# Swaps in a nanobody directed at a Mycolicibacterium Clp R domain-containing protein

Target, a Clp R domain-containing protein from Mycolicibacterium: MAGDVSAHFSDDGRAAVAAATAAARDGSAAEVTSEHLLAGVLRHADQELRELLTPFGLTADTARRRCLPGRPGDPVVDAPAFSKRVKEILRLANLTARQDDGRIGCAGIFVALMLRRDSAVMAYLRDKAEVDRLTSAARALTQR

Starting nanobody (VHH), numbered sequentially along the chain: EVQLVESGGGLVQAGGSLRLSCVASGITLKGNLNAWYRQPPGNERDWVATILNDKTVYADSVKGRFTVSRDNAKNTLYLQMNSLEPEDTATYYCWDFKSNIWGQGTLVTVSS

Folding the sequences together gives this model.
Amino acid sequence: MAGDVSAHFSDDGRAAVAAATAAARDGSAAEVTSEHLLAGVLRHADQELRELLTPFGLTADTARRRCLPGRPGDPVVDAPAFSKRVKEILRLANLTARQDDGRIGCAGIFVALMLRRDSAVMAYLRDKAEVDRLTSAARALTQR
Amino acid sequence: EVQLVESGGGLVQAGGSLRLSCVASGITLKGNLNAWYRQPPGNERDWVATILNDKTVYADSVKGRFTVSRDNAKNTLYLQMNSLEPEDTATYYCWDFKSNIWGQGTLVTVSS
Repeated sequence: MAGDVSAHFSDDGRAAVAAATAAARDGSAAEVTSEHLLAGVLRHADQELRELLTPFGLTADTARRRCLPGRPGDPVVDAPAFSKRVKEILRLANLTARQDDGRIGCAGIFVALMLRRDSAVMAYLRDKAEVDRLTSAARALTQR
Repeated sequence: EVQLVESGGGLVQAGGSLRLSCVASGITLKGNLNAWYRQPPGNERDWVATILNDKTVYADSVKGRFTVSRDNAKNTLYLQMNSLEPEDTATYYCWDFKSNIWGQGTLVTVSS
């Protein structure tokens, strides 16, 4: 659950999560999905992270377009809750942050999406070599 | 050379238990983030569990049934799997975050 992730977010990590929630609300989604989370991360990624991800087609625009709108008949939710998958990803991001610097930022959330093998990021990648290369490079950005 | 070697896989009936081991050489697991993944036949590799020191995170599909642990003296990562279901059939891999090294895997088959 989101309340069980008590690690400190960095400013960009907090902004990414807020943006993910806003994207879910604006799209009338029943919950915040990993696609929304990825869109929030890419919106608030710093220059280095953006430069790493753009060659794979991972941009704020492409991620936002992949966010599914709410289905007809779904209740309108003002503050949608995190999906089970997003909760897993944020817990994993918290654990990896504790190994590095203790705060969860955009790069750290992205690494957690990759470590979880989440379809939101895997859909952009062609083969195992791209997965391994991107994971390694993103991990390097989480370290000072 | 860094190497991770999994063992303990086999055939087990649904409801049964197995304990997997992953012995590391060339690196020390203590203080590092380690994980288990599994790859069901014909499917993609999927995350199972992660451990850093005394903290653990589990995929919802295995929470309450699987326990990851580490024996620092033996430099060995474990996965205790209880209440096994046919959907748990997969090759199980251990992984070390810092070195980005995978084991070669151990096959678990759960029959109904």

All structures and effects on binding described here are computational predictions, not measurements.

## Trial 1: L to M at position 52, K to R at position 98

This pair ranks lower than the starting design, which remains the template, the best design so far. In CDR2, M52 keeps the leucine's contacts with target L95 and Q99 but loses target R98. In CDR3, the new arginine gives up the lysine's backbone hydrogen bond to target R139 and finds no lasting partner. Either loss could matter.

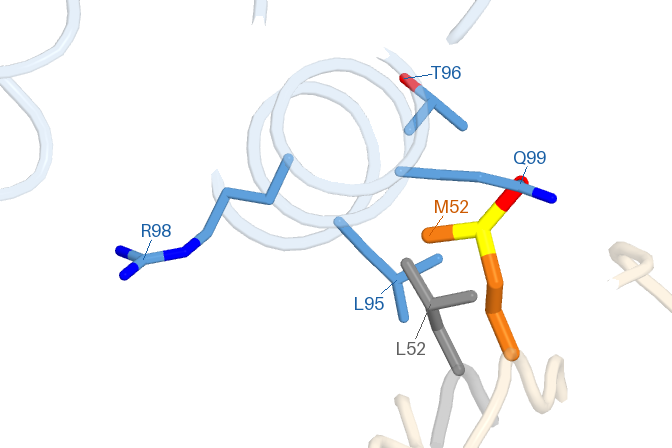
L to M at position 52 is shown with target L95, R98 and Q99, the old side chain in gray, the new one in orange and target residues in blue. Only one of the repeated predictions is pictured each time, with dashes for its possible hydrogen bonds; the text follows the consensus of the predictions, so the two can differ.

## Trial 2: L to N at position 33, N to E at position 100

The calculation strongly disfavors these swaps and cannot place the variant reliably. In the template, L33 of CDR1 lies against target L95 and T96, while N100 of CDR3 hydrogen-bonds to target S136. A polar asparagine may substitute poorly for the leucine, although the glutamate could also be responsible.

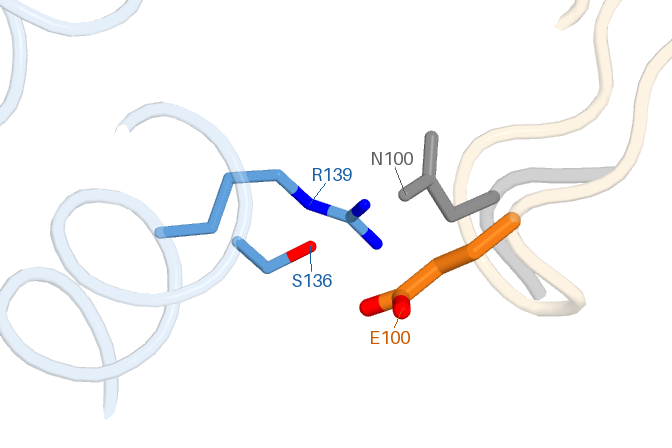
N to E at position 100 is overlaid on the template's pose beside target S136 and R139.

## Trial 3: L to Q at position 52, V to L at position 57

The variant is predicted to bind much more weakly, and its position on the target is uncertain. Both original CDR2 residues touch L95 on a target helix. Glutamine adds polarity beside this nonpolar side chain and leucine adds bulk, either of which might spoil the fit.

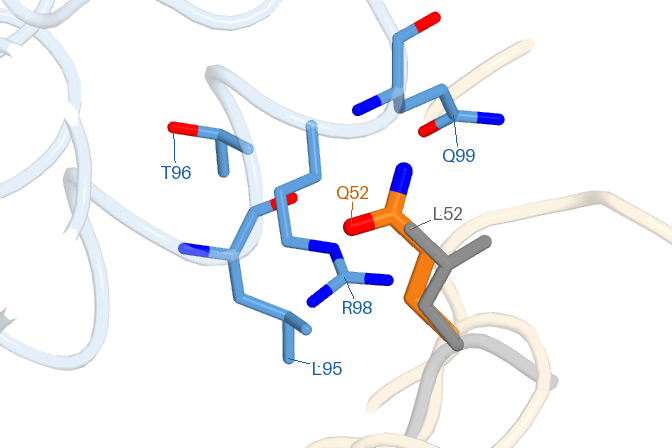
L to Q at position 52 is overlaid on the template's pose near target L95, R98 and Q99.

## Trial 4: G to D at position 31, L to I at position 52

These swaps underperform by a wide margin in silico. In CDR1, D31 retains the backbone hydrogen bond to target Q99, while binder I52 loses target R98. Binder L33 and T50 also part from target L95, and L33 loses its backbone bond to target Q99, suggesting a looser fit along that helix.

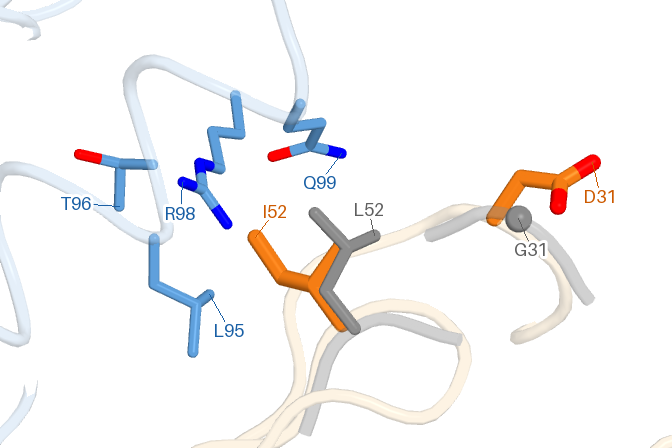
L to I at position 52 and G to D at position 31 appear with target L95, R98 and Q99.

## Trial 5: K to Y at position 98, N to W at position 100

The design ranks far lower and yields no dependable binding geometry. The replaced CDR3 residues hydrogen-bond to target R139 and S136, respectively. Two large aromatic rings may be hard to accommodate on this polar stretch of helix.

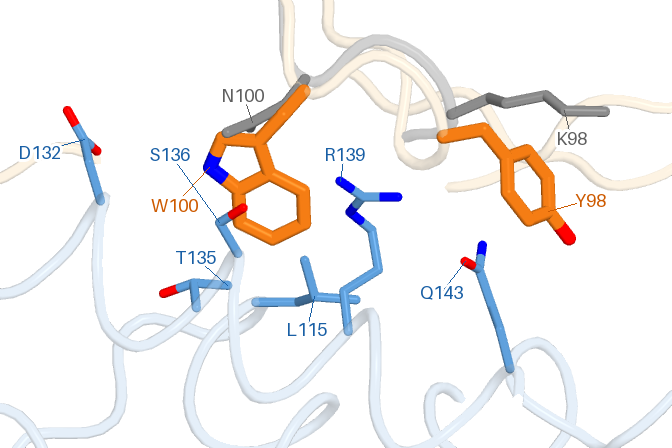
N to W at position 100 and K to Y at position 98 appear with target D132, S136 and R139.

## Trial 6: N to V at position 34, F to Y at position 97

This variant is predicted to bind much more tightly, and both swaps enter the template. In CDR3, Y97 keeps the phenylalanine's contacts with target Q99, L115 and R139 and also reaches target T96 and D100. It hydrogen-bonds to that aspartate, plausibly through the added hydroxyl. Position 34 in CDR1 makes no lasting target contact before or after, but valine could help indirectly, so the gain cannot be assigned to tyrosine alone.

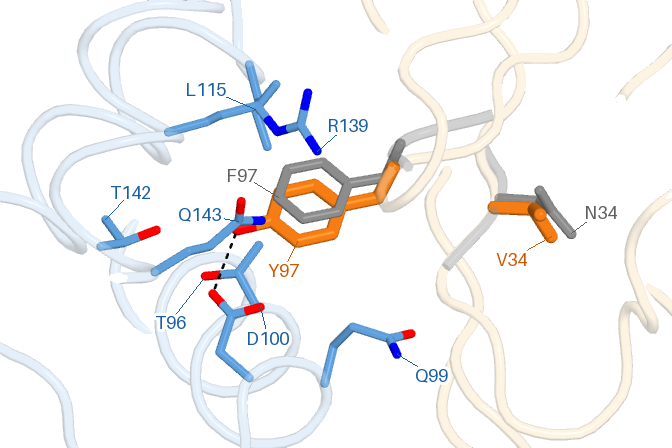
F to Y at position 97 and N to V at position 34 appear with target T96, D100, L115 and R139.

## Trial 7: L to F at position 52, Y to F at position 97

Against the new template, this pair ranks lower. Binder F52 touches the same target residues as leucine, but F97 loses target T96 and D100, including the hydrogen bond. That loss is a plausible cause, though the larger ring at position 52 may contribute.

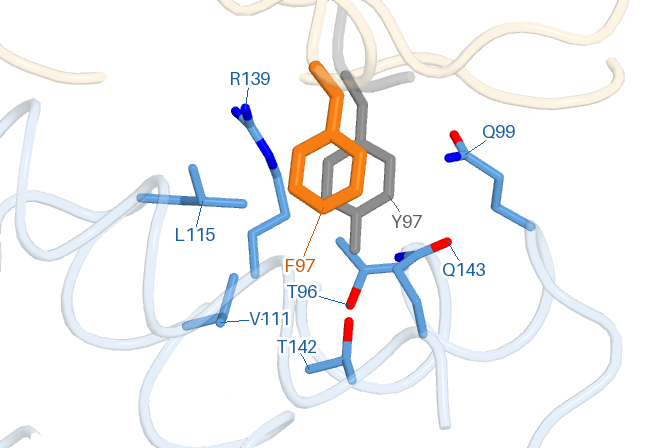
Y to F at position 97 is shown with target T96, Q99, L115 and R139.

## Trial 8: N to Y at position 32, L to S at position 33

These CDR1 swaps are predicted to destabilize the complex greatly, leaving its arrangement unresolved. In the template, binder N32 only grazes target Q99, whereas L33 rests against target L95, T96 and Q99. Serine removes most of that nonpolar surface, echoing trial 2, although neither trial isolates position 33.

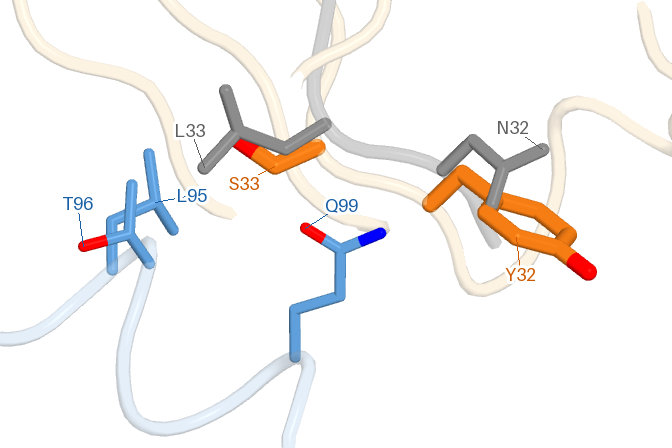
L to S at position 33 and N to Y at position 32 appear with target L95, T96 and Q99.

## Trial 9: N to D at position 32, T to I at position 50

The pair is strongly disfavored by the calculation. The new contacts look attractive: binder D32 forms a salt bridge with target R139, and I50 in CDR2 adds target L95 and L115 to the threonine's contact with L92. However, the nanobody shifts, and its L33 loses target L95, T96 and the backbone bond to Q99. These mixed changes do not clearly explain so large a drop.

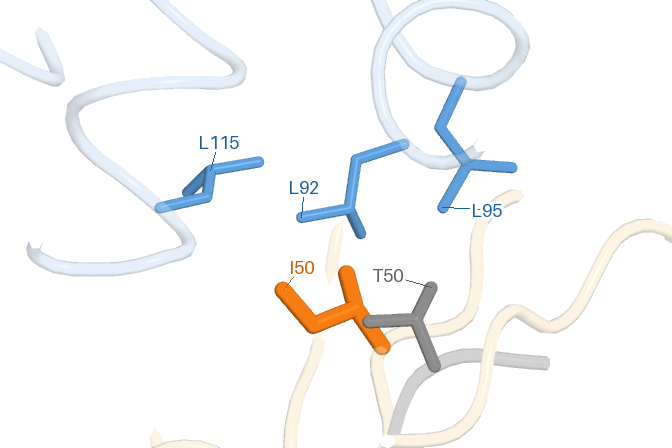
T to I at position 50 is shown with target L92, L95 and L115.

## Trial 10: Y to N at position 97, N to D at position 100

This combination underperforms the template in silico. The binder's new aspartate keeps the hydrogen bond to target S136 and adds a salt bridge to target R139. Binder N97 also bonds to R139 but loses all of the tyrosine's packing, which may outweigh the polar gains.

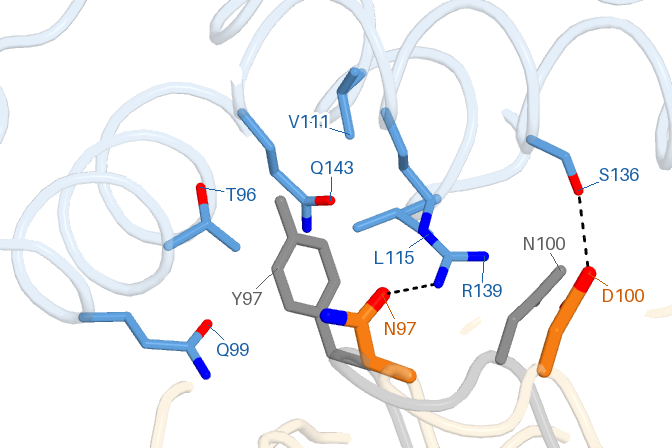
Y to N at position 97 and N to D at position 100 appear with target L115, S136 and R139.

## Trial 11: V to T at position 34, Y to F at position 97

Weaker binding is predicted for this variant. Binder T34, like valine, has no persistent target partner, while F97 retains only target L115 and R139. Losing the tyrosine's contacts with target T96, Q99 and D100 may explain the decline, though an indirect effect of threonine remains possible.

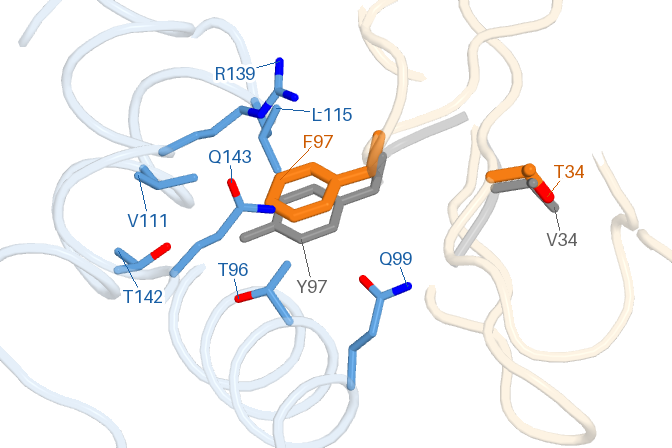
Y to F at position 97 and V to T at position 34 appear with target Q99, L115 and R139.

## Trial 12: V to A at position 57, Y to F at position 97

The design ranks far below the template. Binder A57 still touches target R91 but no longer reaches L95. Binder F97 loses the hydrogen bond to target D100 and the backbone bond to target R139. The drop exceeds those in trials 7 and 11, suggesting that the valine's nonpolar contact matters.

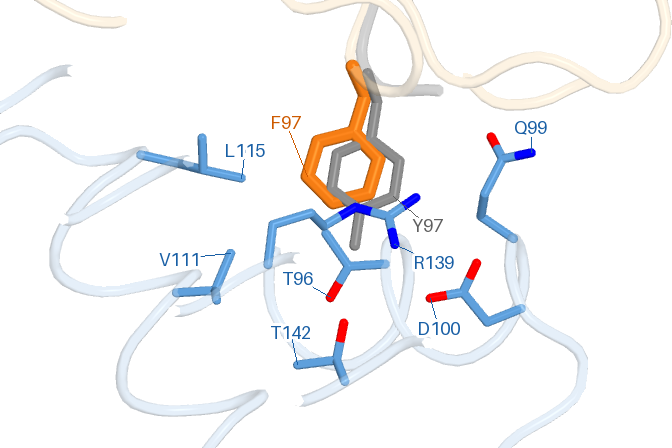
Y to F at position 97 is shown with target T96, D100, L115 and R139.

## Trial 13: T to K at position 50, Y to F at position 97

A large destabilization is predicted, with no trustworthy placement of the nanobody. The template's T50 sits against target L92, a nonpolar setting likely to suit a long, charged lysine poorly. Removing the tyrosine's hydroxyl may add to the cost.

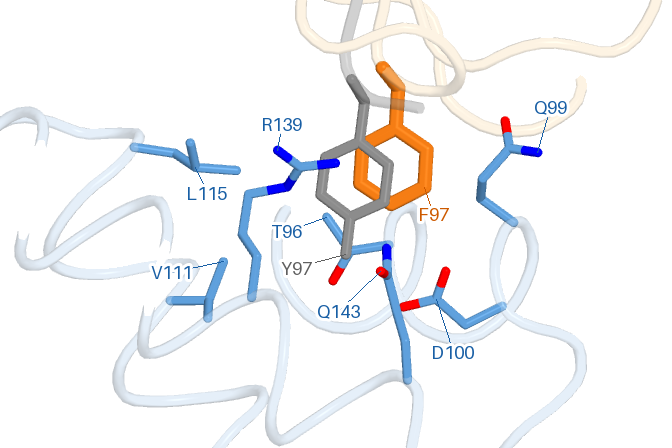
Y to F at position 97 is overlaid on the template's pose near target D100, L115 and R139.

## Trial 14: N to G at position 53, Y to Q at position 97

This variant outperforms the template in silico, and both swaps are carried forward. The nanobody shifts, and Q97 trades the tyrosine's contacts around target D100 for hydrogen bonds to target S136 and R139. Binder L33 moves from target L95 and T96 to L115 and R139, while binder T50 regains target L95.

Glutamine is longer than the asparagine of trial 10 and may bridge these polar partners more easily. Position 53 in CDR2 has no stable target contact in either design, but glycine's flexibility could assist the rearrangement. The two contributions cannot be separated.

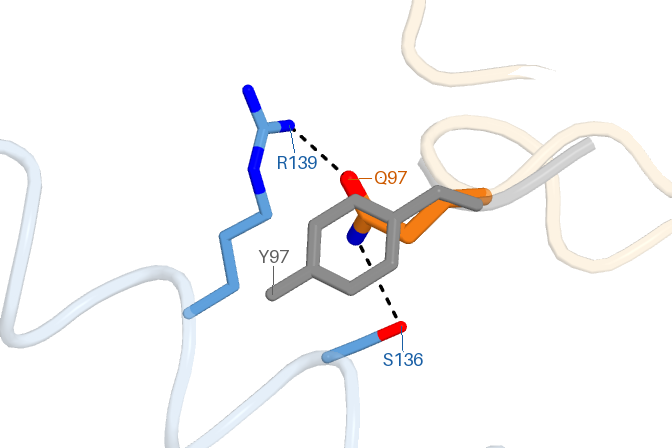
Y to Q at position 97 appears with target S136 and R139, the previous binder overlaid on the new pose.

## Trial 15: V to D at position 57, Q to M at position 97

The calculation heavily disfavors this pair relative to the new template and settles on no reliable orientation. Binder V57 had contacted target R91, L92 and L95, so aspartate would put a charge beside two leucines. Methionine, meanwhile, lacks the amide that suits target S136 and R139. Both could hurt.

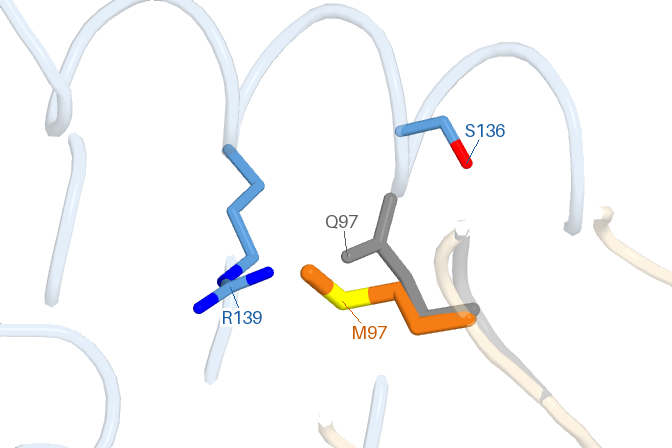
Q to M at position 97 is overlaid on the template's pose beside target S136 and R139.

## Trial 16: T to H at position 50, V to D at position 57

Predicted binding is much weaker, and the variant's contacts are too uncertain to interpret. Both original residues touch target L92 and L95. A bulky polar ring and a carboxylate probably suit this patch poorly, despite the positive charge of nearby target R91.

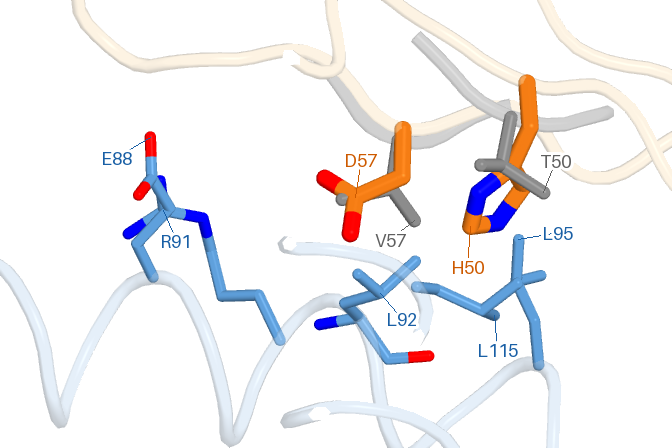
V to D at position 57 and T to H at position 50 are overlaid on the template's pose near target R91, L92 and L95.

## Trial 17: Y to F at position 58, N to M at position 100

The variant ranks about level with the template, which is retained. In CDR2, F58 makes a backbone hydrogen bond to target R91, which the tyrosine only brushes. Binder M100 keeps the asparagine's contact with target D132 and adds R133 and S136. These extra contacts bring no clear predicted benefit.

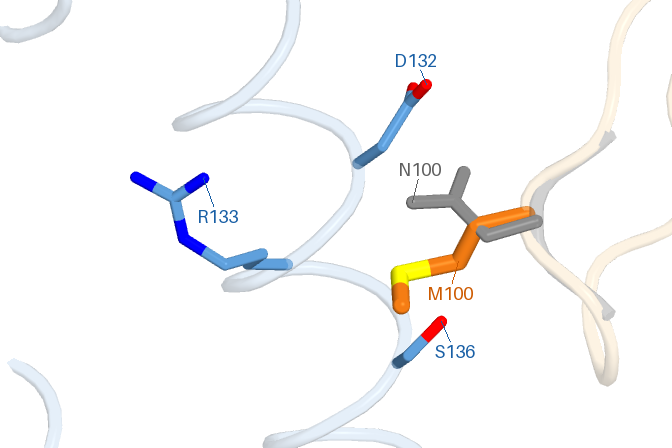
N to M at position 100 is shown with target D132, R133 and S136.

## Trial 18: K to Y at position 55, W to M at position 95

These swaps underperform severely in silico. In CDR2, Y55 touches target L95 as lysine did, but M95 in CDR3 scarcely reaches target L115, against which the tryptophan rested. The nanobody shifts, its L33 returning to target L95 and T96. The broad indole may be an anchor that methionine cannot replace, although an effect of Y55 is not excluded.

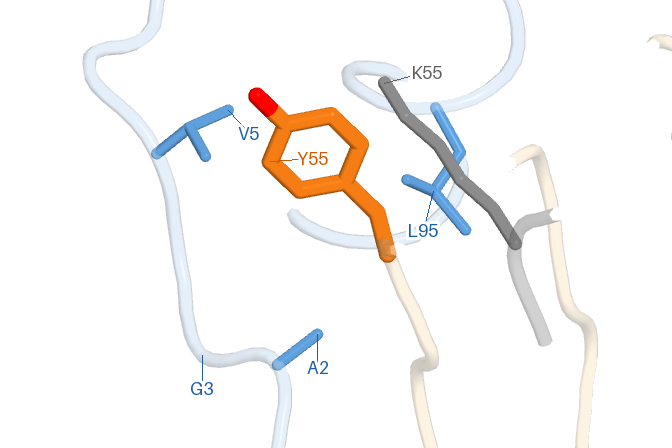
K to Y at position 55 is shown with target A2, G3, V5 and L95.

## The final design and what the target favors

The best design comes from trial 14 and ranks far higher than the start, with a confidently predicted interface. It carries N to V at position 34, N to G at position 53 and F to Q at position 97.

Final sequence: EVQLVESGGGLVQAGGSLRLSCVASGITLKGNLVAWYRQPPGNERDWVATILGDKTVYADSVKGRFTVSRDNAKNTLYLQMNSLEPEDTATYYCWDQKSNIWGQGTLVTVSS

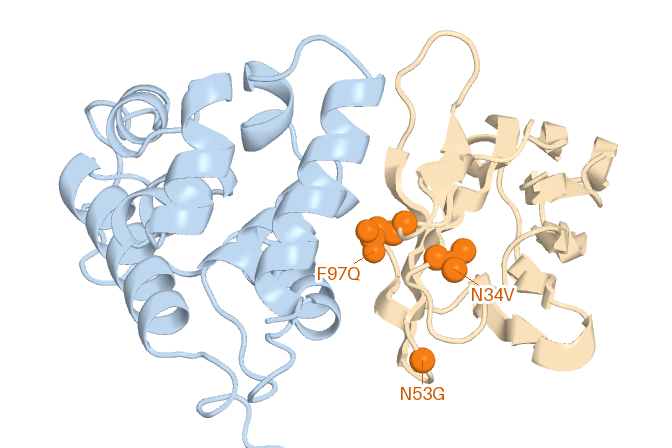
The whole final complex shows the target in pale blue and the binder in pale orange, with side chains that differ from the start as orange spheres.

The predictions favor a binder that covers the target's helical leucines L92, L95 and L115 with largely nonpolar surface. Binder leucines at positions 33 and 52, compact T50 and V57, and the large W47 and W95 rings supply it. Around this patch, binder Y37 hydrogen-bonds to the backbone of target L115, and binder D46 and D60 form salt bridges with target R116 and R91, respectively. These three framework residues and W47 are never varied, so their importance is inferred from contacts alone.

At binder position 97, the favored designs carry a long side chain able to hydrogen-bond: tyrosine reaching target D100, or glutamine reaching target S136 and R139. They arrive with V34 and G53, respectively, which may contribute without touching the target.

The calculation disfavors designs with small polar residues at binder position 33, larger residues at 50, replacements for L52 or V57, or methionine in place of W95. Because every trial pairs two swaps, these preferences are firmer for the combinations than for any single position.